# Fitting a nanobody to a Legionella prophage regulatory protein

This site asks a binder to handle greasy and charged surfaces together. Tryptophans and leucines on helices lie among arginines and lysine, and the chain ends in an acidic loop. Covering the nonpolar parts risks stripping water from polar groups that then need new partners. The target is a prophage regulatory protein-like protein from Legionella, possibly just one domain of it, and the binder is a nanobody.

Target sequence: MTDLQEPQIYYMKDVKQLTRRSPLTLRRWWEKGKFPKPTKLHSSVLAWNAATIHRWLDENVPETNHDE

Starting nanobody: QVQLQESGGGTVQPGGSLKLSCSAAPEDFDDLFGVGWFRQAPGQEREFVAGISLVRGTTYYADSVKGRFTISRDNAMNAVYLQMNSVKAEDTAVYYCAAQDRGRYPTSPSDYDYWGQGTQVTVSS

Backbone model:
């Protein structure tokens, strides 16, 4: 499948790791429009498009200093 | 409204070390995207010293402090620290902790939403 490539779908576990925030904080953020809303798959499974999460990270957590 | 509390300021000899702390309530700290330290000497504009993203952990430093100062976070204590080593007379200033509740660039004061009251650091022999 995508063994060496970034997955297309992220779950809560992935988003927690990438943002270092609790599920309660992430829910509070997406309810306020500060974080992308998930899609609910089956009962209770939350999912995000991985590209959406990476775009959010790029816009909200700059990777580089002004020099480099 | 987030309340930031600085501590650790004081007088230090040139070449010495000092550690500043910036803390907030646990529920407030979890909402922050970044924390920065700024300083202001008399008659000068507030200048960026160091910053840290609380989302990815990326650190940022002004050129004037690279290699001498280290910014770090302690999630258990809901605090961010500025370790100041090899201090110089030019480092004398009021140091302000500031925080962002959205992701912005770390170096501009206008990109920070909350500010502490400041702590004086004086480098003198």
């Amino acid at each position: 499948m995508t063994d060496l490539q970034e997955p297309q779908i992220y779950y809560m576990k992935d988003v927690k790791q990438l943002t270092r925030r609790s599920p309660l904080t992430l829910r509070r953020w997406w309810e306020k429009g500060k974080f992308p809303k998930p899609t609910k798959l089956h009962s209770s499974v939350l999912a995000w498009n991985a590209a959406t999460i990476h775009r959010w990270l790029d816009e909200n957590v700059p990777e580089t200093n002004h020099d480099e | 409204q987030v309340q930031l509390q600085e501590s650790g300021g004081g007088t230090v000899q040139p070449g010495g070390s000092l550690k500043l702390s910036c803390s907030a309530a646990p529920e407030d700290f979890d909402d922050l995207f970044g924390v920065g330290w700024f300083r202001q000497a008399p008659g000068q504009e507030r200048e960026f010293v160091a910053g840290i993203s609380l989302v990815r952990g990326t650190t940022y430093y002004a050129d004037s402090v690279k290699g001498r100062f280290t910014i770090s976070r302690d999630n258990a204590m809901n605090a961010v620290y500025l370790q100041m080593n090899s201090v110089k007379a030019e480092d004398t200033a009021v140091y302000y902790c500031a925080a962002q509740d959205r992701g912005r660039y770390p170096t501009s004061p206008s990109d920070y939403d909350y500010w502490g009251q400041g702590t004086q650091v004086t480098v003198s022999s």

All structures and binding outcomes here are computed estimates, and none has been measured. Residues are numbered sequentially along each chain, without an antibody numbering scheme, and belong to the binder unless labelled as the target's. CDR1, CDR2 and CDR3 are the nanobody's binding loops. The starting design has no reliably modelled position on the target.

## Round 1: p.Val55Trp

Replacing this CDR2 valine with tryptophan is predicted to impair binding. The new side chain is much bulkier, but neither version docks convincingly, so contacts cannot explain the loss.

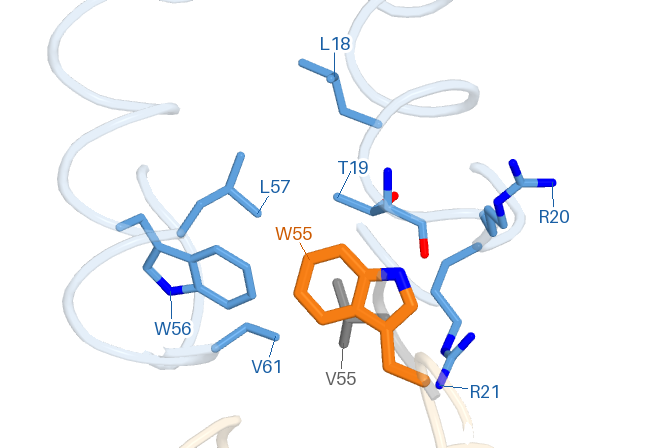
The p.Val55Trp swap near target Thr19, Trp56 and Val61, with the old side chain gray, the new one orange and target residues blue. Only one of the repeated predictions is pictured each time, with dashes for its possible hydrogen bonds; the text follows the consensus of the predictions, so the two can differ.

## Round 2: p.Phe33Tyr

Predicted binding is about unchanged by this added hydroxyl in CDR1. A defined pose does appear, with Tyr33 lying against target Trp29, Lys34, Trp56 and Asn60 and hydrogen bonding to the backbone of target Lys34. The starting design nevertheless stays in place.

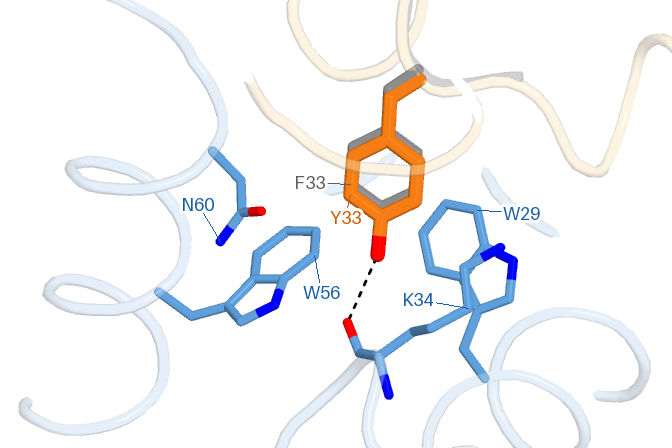
The p.Phe33Tyr swap with target Trp29, Lys34, Trp56 and Asn60.

## Round 3: p.Arg56Tyr/p.Gln100Glu/p.Arg104Gly

By the model, this variant is less likely to bind. It removes a positive charge from each of CDR2 and CDR3 and adds a negative one to CDR3. With no dependable pose before or after, no single swap can be blamed.

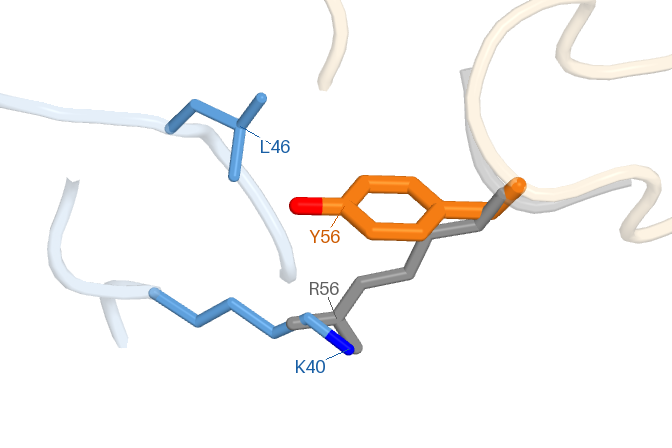
The p.Arg56Tyr swap near target Lys40 and Leu46, with the old binder laid onto the new pose.

## Round 4: p.Gly103Pro

Proline here in CDR3 is predicted to be harmful. It restricts a backbone that glycine leaves flexible, which may matter, but the docking remains too uncertain to say.

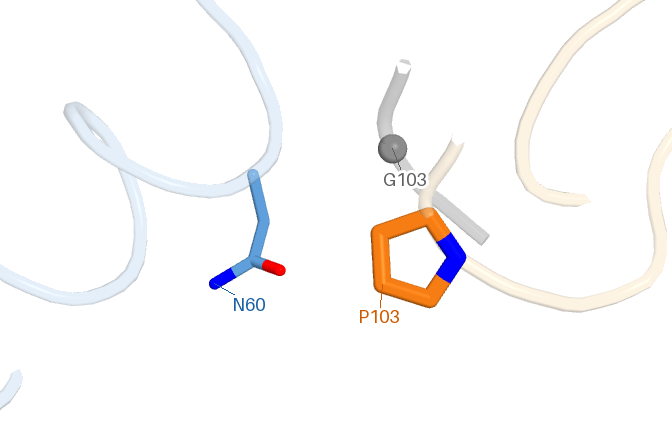
The p.Gly103Pro swap near target Asn60.

## Round 5: p.Leu54Phe

Predicted affinity increases with this CDR2 swap, giving a new best design so far. The complex now settles into a pose where the backbone of Phe54 hydrogen bonds to target Arg21. Leucine has the same backbone, so that bond does not explain the ring's advantage.

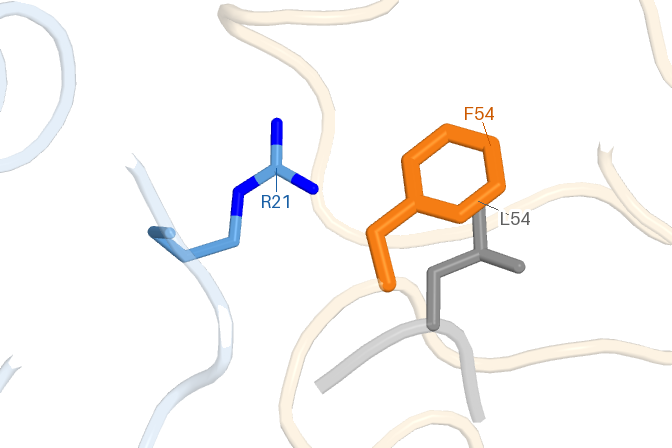
The p.Leu54Phe swap beside target Arg21.

## Round 6: p.Phe54Leu/p.Thr58Asn/p.Arg104Gly

Together these swaps are predicted to be harmless, without helping, and are not kept. Leu54 retains the backbone bond to target Arg21. Asn58 bonds to the backbone of target Pro62, where threonine only grazed target Val61. Gly104, like the arginine, merely brushes target Asn60 and Pro62. Elsewhere, Leu32 gains a backbone bond to target Arg21, while Asp31 loses one to target Trp29 and Asp101 loses its salt bridge to target Lys34. The gains and losses may cancel.

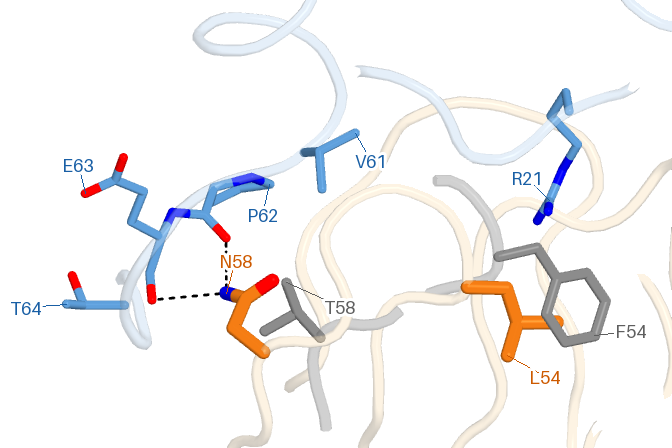
The p.Phe54Leu and p.Thr58Asn swaps with target Arg21, Val61 and Pro62.

## Round 7: p.Phe33Asp

Predicted binding is far weaker. Phe33 rests against target Trp29, Lys34, Trp56 and Asn60, whereas with aspartate no reliable pose survives. A small charged group probably cannot replace a ring beside the target's tryptophans, consistent with tyrosine being tolerated earlier.

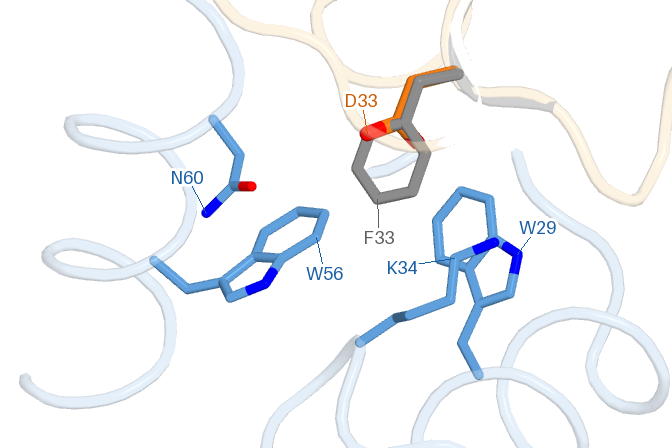
The p.Phe33Asp variant laid onto the earlier design's pose, with target Trp29, Lys34, Trp56 and Asn60.

## Round 8: p.Asp30Tyr/p.Phe54Glu/p.Tyr60Ile

This combination is much less likely to bind, by the model. Beforehand, Asp30 forms a salt bridge with target Arg21, which also bonds to the backbones of Asp30 and Phe54. Tyr60 bonds to the backbone of target Pro62 and leans on target Thr64. Afterwards the docking is uncertain, and the swaps' effects cannot be separated.

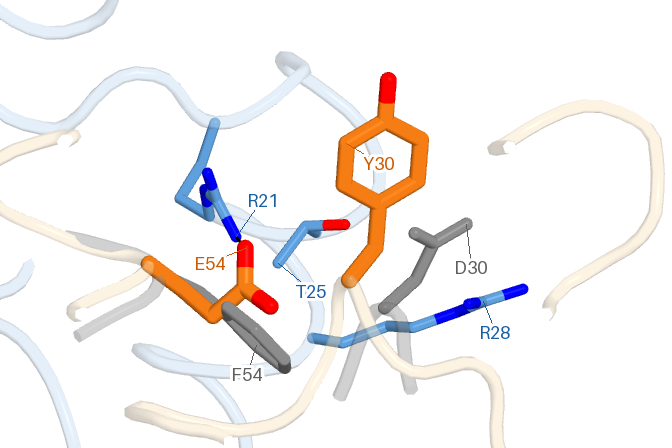
The p.Asp30Tyr and p.Phe54Glu swaps with target Arg21, Thr25 and Arg28.

## Round 9: p.Ser53Gly

Trimming this CDR2 serine to glycine is predicted to impair binding. Ser53 hardly reaches target Val61, yet the pose becomes unreliable without it. It may support the loop's shape, since its contacts explain little.

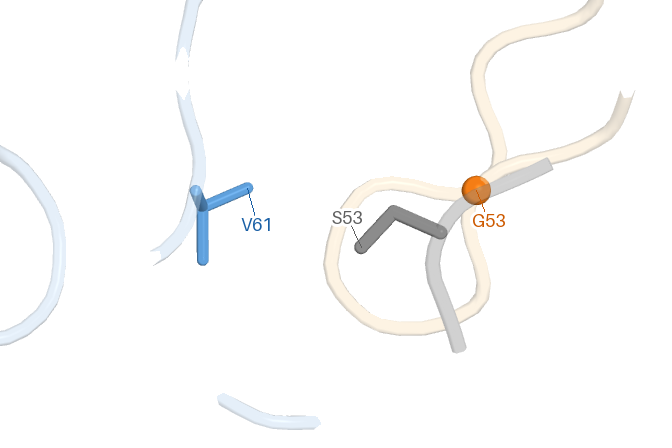
The p.Ser53Gly swap near target Val61.

## Round 10: p.Arg104Gly

Predicted affinity increases greatly, and this becomes the best design so far. Arg104 only skims target Asn60 and Pro62, but Gly104 forms a backbone-to-backbone hydrogen bond with target Asn60. In CDR2, Arg56 gains a salt bridge to target Asp58 and bonds to the backbones of target Leu57 and Val61. These seem to outweigh lost contacts between Asp31 and target Trp29, Phe33 and target Asn60, and Phe54 and target Arg21.

Removing the side chain plausibly lets CDR3 approach more closely. Context matters, though: the same swap brings no net gain in rounds 3 and 6, where other swaps accompany it.

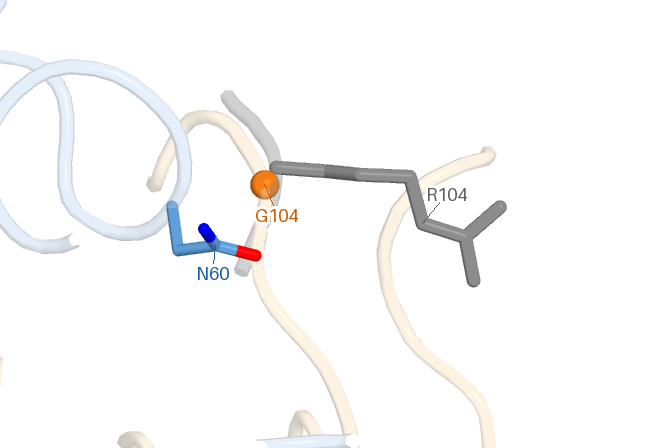
The p.Arg104Gly swap beside target Asn60.

## Round 11: p.Thr58Arg

Arginine here is predicted to be very harmful. Thr58 has no consistent partner, while Arg58 makes a salt bridge to target Glu63 and bonds to the backbones of target Val61 and Pro62. CDR1 gains polar contacts too. However, Arg56 loses its links to target Leu57, Asp58 and Val61. The new arginine may be displacing a more valuable neighbour.

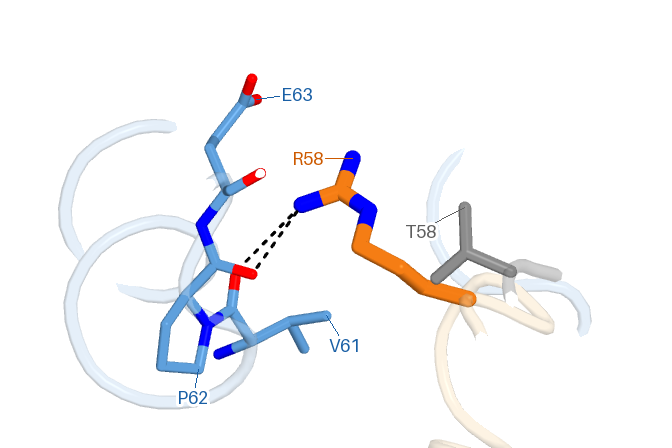
The p.Thr58Arg swap with target Val61, Pro62 and Glu63.

## Round 12: p.Tyr105Leu

Predicted affinity holds steady, so Tyr105 stays. Both side chains sit against target Pro62, suggesting that this CDR3 position needs nonpolar surface but can do without a ring or hydroxyl.

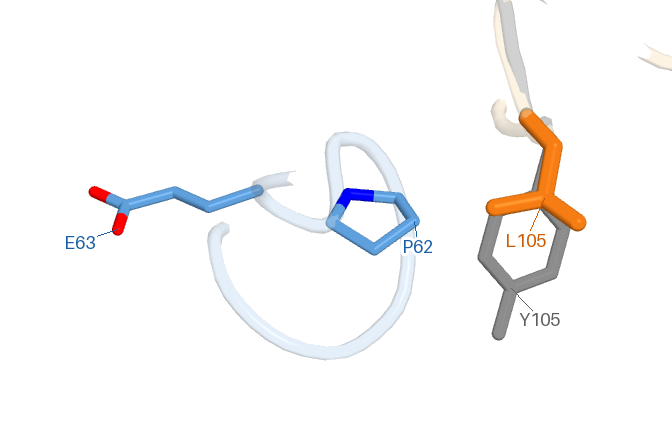
The p.Tyr105Leu swap with target Pro62 and Glu63.

## Round 13: p.Gly104Ser

With serine, predicted binding is much weaker. The backbone bond to target Asn60 disappears, and Arg56 lets go of target Arg20, Leu57 and Asp58. New bonds from Asp31 to target Trp29 and from Tyr60 to target Pro62 do not compensate. Since both serine and arginine fare poorly, this position probably needs glycine's small size or backbone freedom.

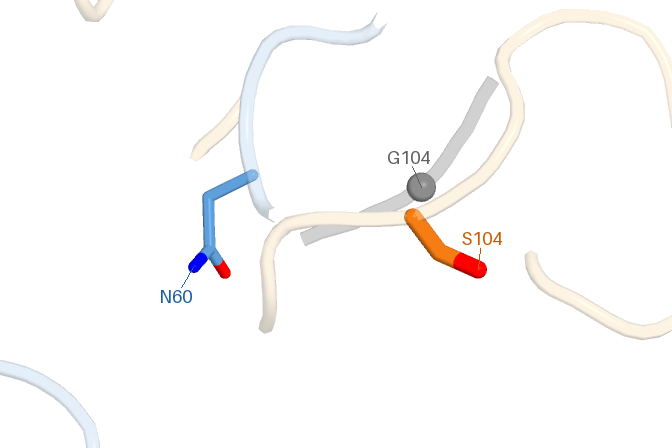
The p.Gly104Ser swap beside target Asn60.

## Round 14: p.Leu32Phe/p.Thr58Arg/p.Tyr105Leu

Predicted affinity decreases sharply. Phe32 loses leucine's backbone bond to target Arg21, and Leu105 scarcely meets target Pro62. Arg58 again pairs with target Glu63, and despite some gains in CDR1, Arg56 again loses target Leu57, Asp58 and Val61. The resemblance to round 11 makes Arg58 the likeliest cause, though the others may contribute.

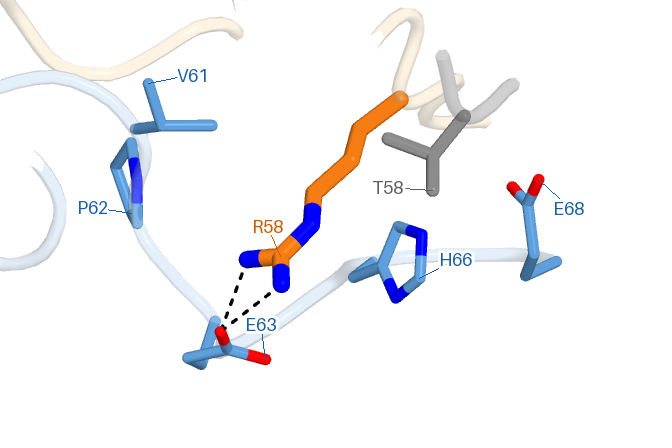
The p.Thr58Arg swap with target Val61, Glu63 and His66.

## Round 15: p.Asp31Ser

This CDR1 swap is predicted to be harmless, but offers no gain and is not kept. Serine gives up the salt bridge to target Arg28 while preserving the backbone bond to target Trp29. That charge pair appears dispensable, perhaps because water competes for both partners.

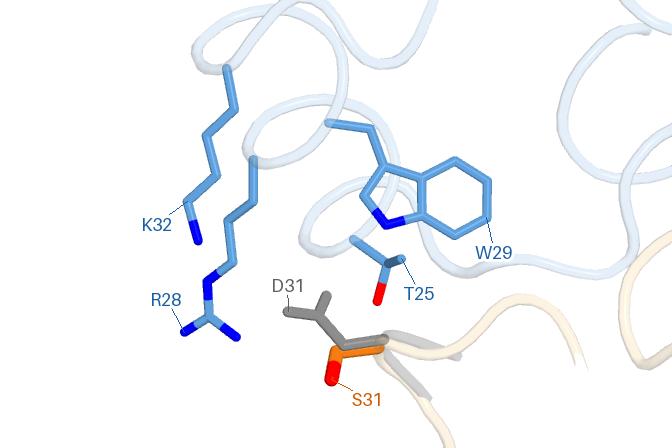
The p.Asp31Ser swap with target Thr25, Arg28 and Trp29.

## Round 16: p.Val55Tyr

The model finds this variant far less likely to bind. Val55 nestles among target Thr19, Trp29, Trp56 and Val61, with its backbone bonded to target Arg20. Tyrosine leaves no trustworthy pose. Together with the tryptophan result, this suggests a snug hollow with no room for a large ring.

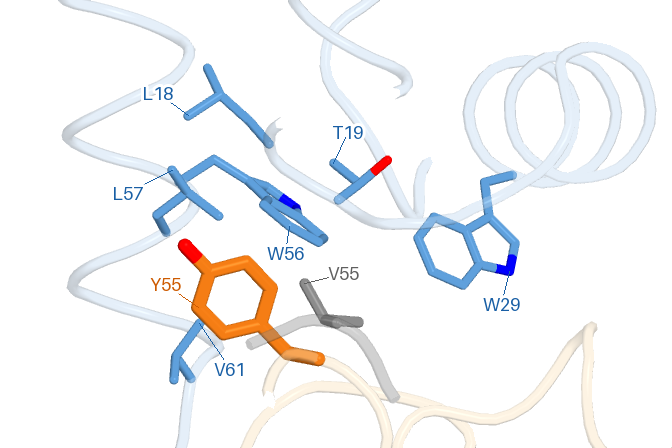
The p.Val55Tyr swap with target Thr19, Trp29, Trp56 and Val61.

## Round 17: p.Asp30Arg/p.Leu32Met/p.Tyr105Leu

These swaps are predicted to improve binding, and all are carried forward. Arg30 keeps the backbone bond to target Arg21, loses the one to target Thr25, and sits near the like-charged target Arg28. Met32 gives up leucine's backbone bond to target Arg21, while Leu105 still covers target Pro62. Meanwhile Asp31 gains a bond to target Thr25, and Arg73 no longer crowds the positive charge of target Arg21. These mixed changes do not clearly explain the gain, and no single swap can take the credit.

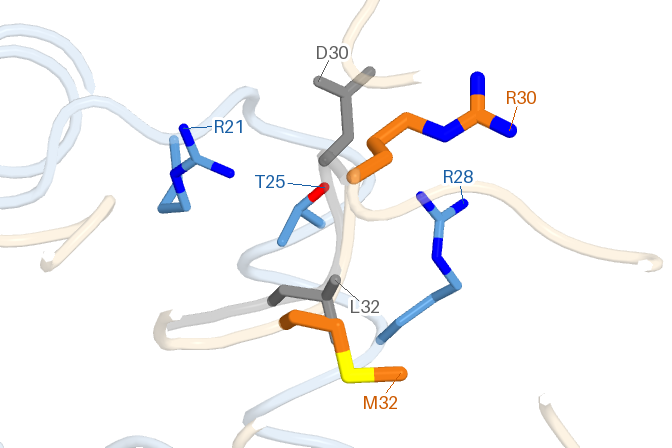
The p.Asp30Arg and p.Leu32Met swaps with target Arg21, Thr25 and Arg28.

## Round 18: p.Phe33Tyr/p.Thr58Leu/p.Leu105Phe

Predicted binding is weaker, so the set is dropped. Tyr33 keeps the ring's packing, adds target Asn60 and bonds to the backbone of target Lys34, a residue that Asp31 now also reaches. Phe105 stays on target Pro62, but Leu58 loses threonine's contact with target His66. That loss could matter, although this round cannot isolate it.

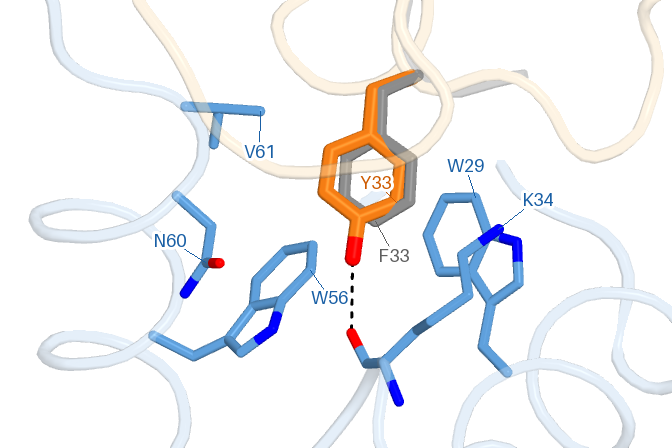
The p.Phe33Tyr swap with target Trp29, Lys34, Trp56 and Asn60.

## What this target wants from a binder

The best design overall comes from round 17. It carries p.Asp30Arg/p.Leu32Met/p.Leu54Phe/p.Arg104Gly/p.Tyr105Leu, has a confidently modelled interface, and is predicted to bind far more strongly than the start.

Final nanobody: QVQLQESGGGTVQPGGSLKLSCSAAPEDFRDMFGVGWFRQAPGQEREFVAGISFVRGTTYYADSVKGRFTISRDNAMNAVYLQMNSVKAEDTAVYYCAAQDRGGLPTSPSDYDYWGQGTQVTVSS

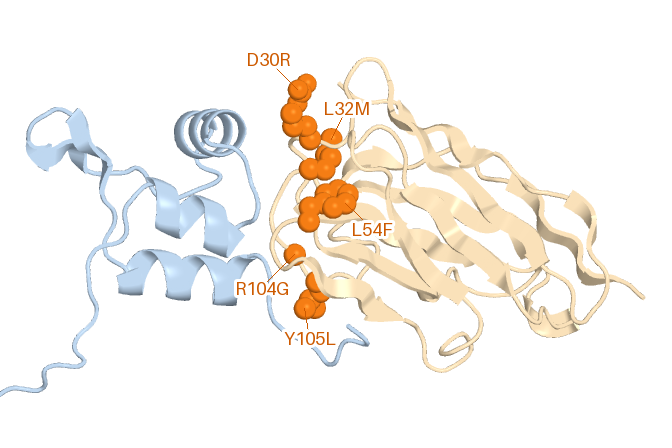
The whole final complex, with the target pale blue, the binder pale orange and side chains that differ from the start as orange spheres.

The predictions favor an aromatic ring at binder position 33, against target Trp29 and Trp56, and a compact valine at 55, among target Thr19, Trp29 and Val61. They favor glycine at 104, backbone-bonded to target Asn60, and a nonpolar side chain at 105 on target Pro62. Phenylalanine is preferred at 54, for unclear reasons.

Arg56 appears to be the polar anchor, pairing with target Asp58 and Glu63 and bonding to target backbone, although it is never swapped alone. Around this core, Asp101 pairs with target Lys34, while Thr58, Thr59, Tyr60, Tyr61 and Lys66 hold the target's tail at Thr64, His66 and Asp67. Position 31 accepts either aspartate or serine.

The predictions argue against aspartate at 33, large rings at 55, glycine at 53, proline at 103, a side chain at 104, and arginine at 58, whose extra salt bridge comes at the expense of Arg56's contacts.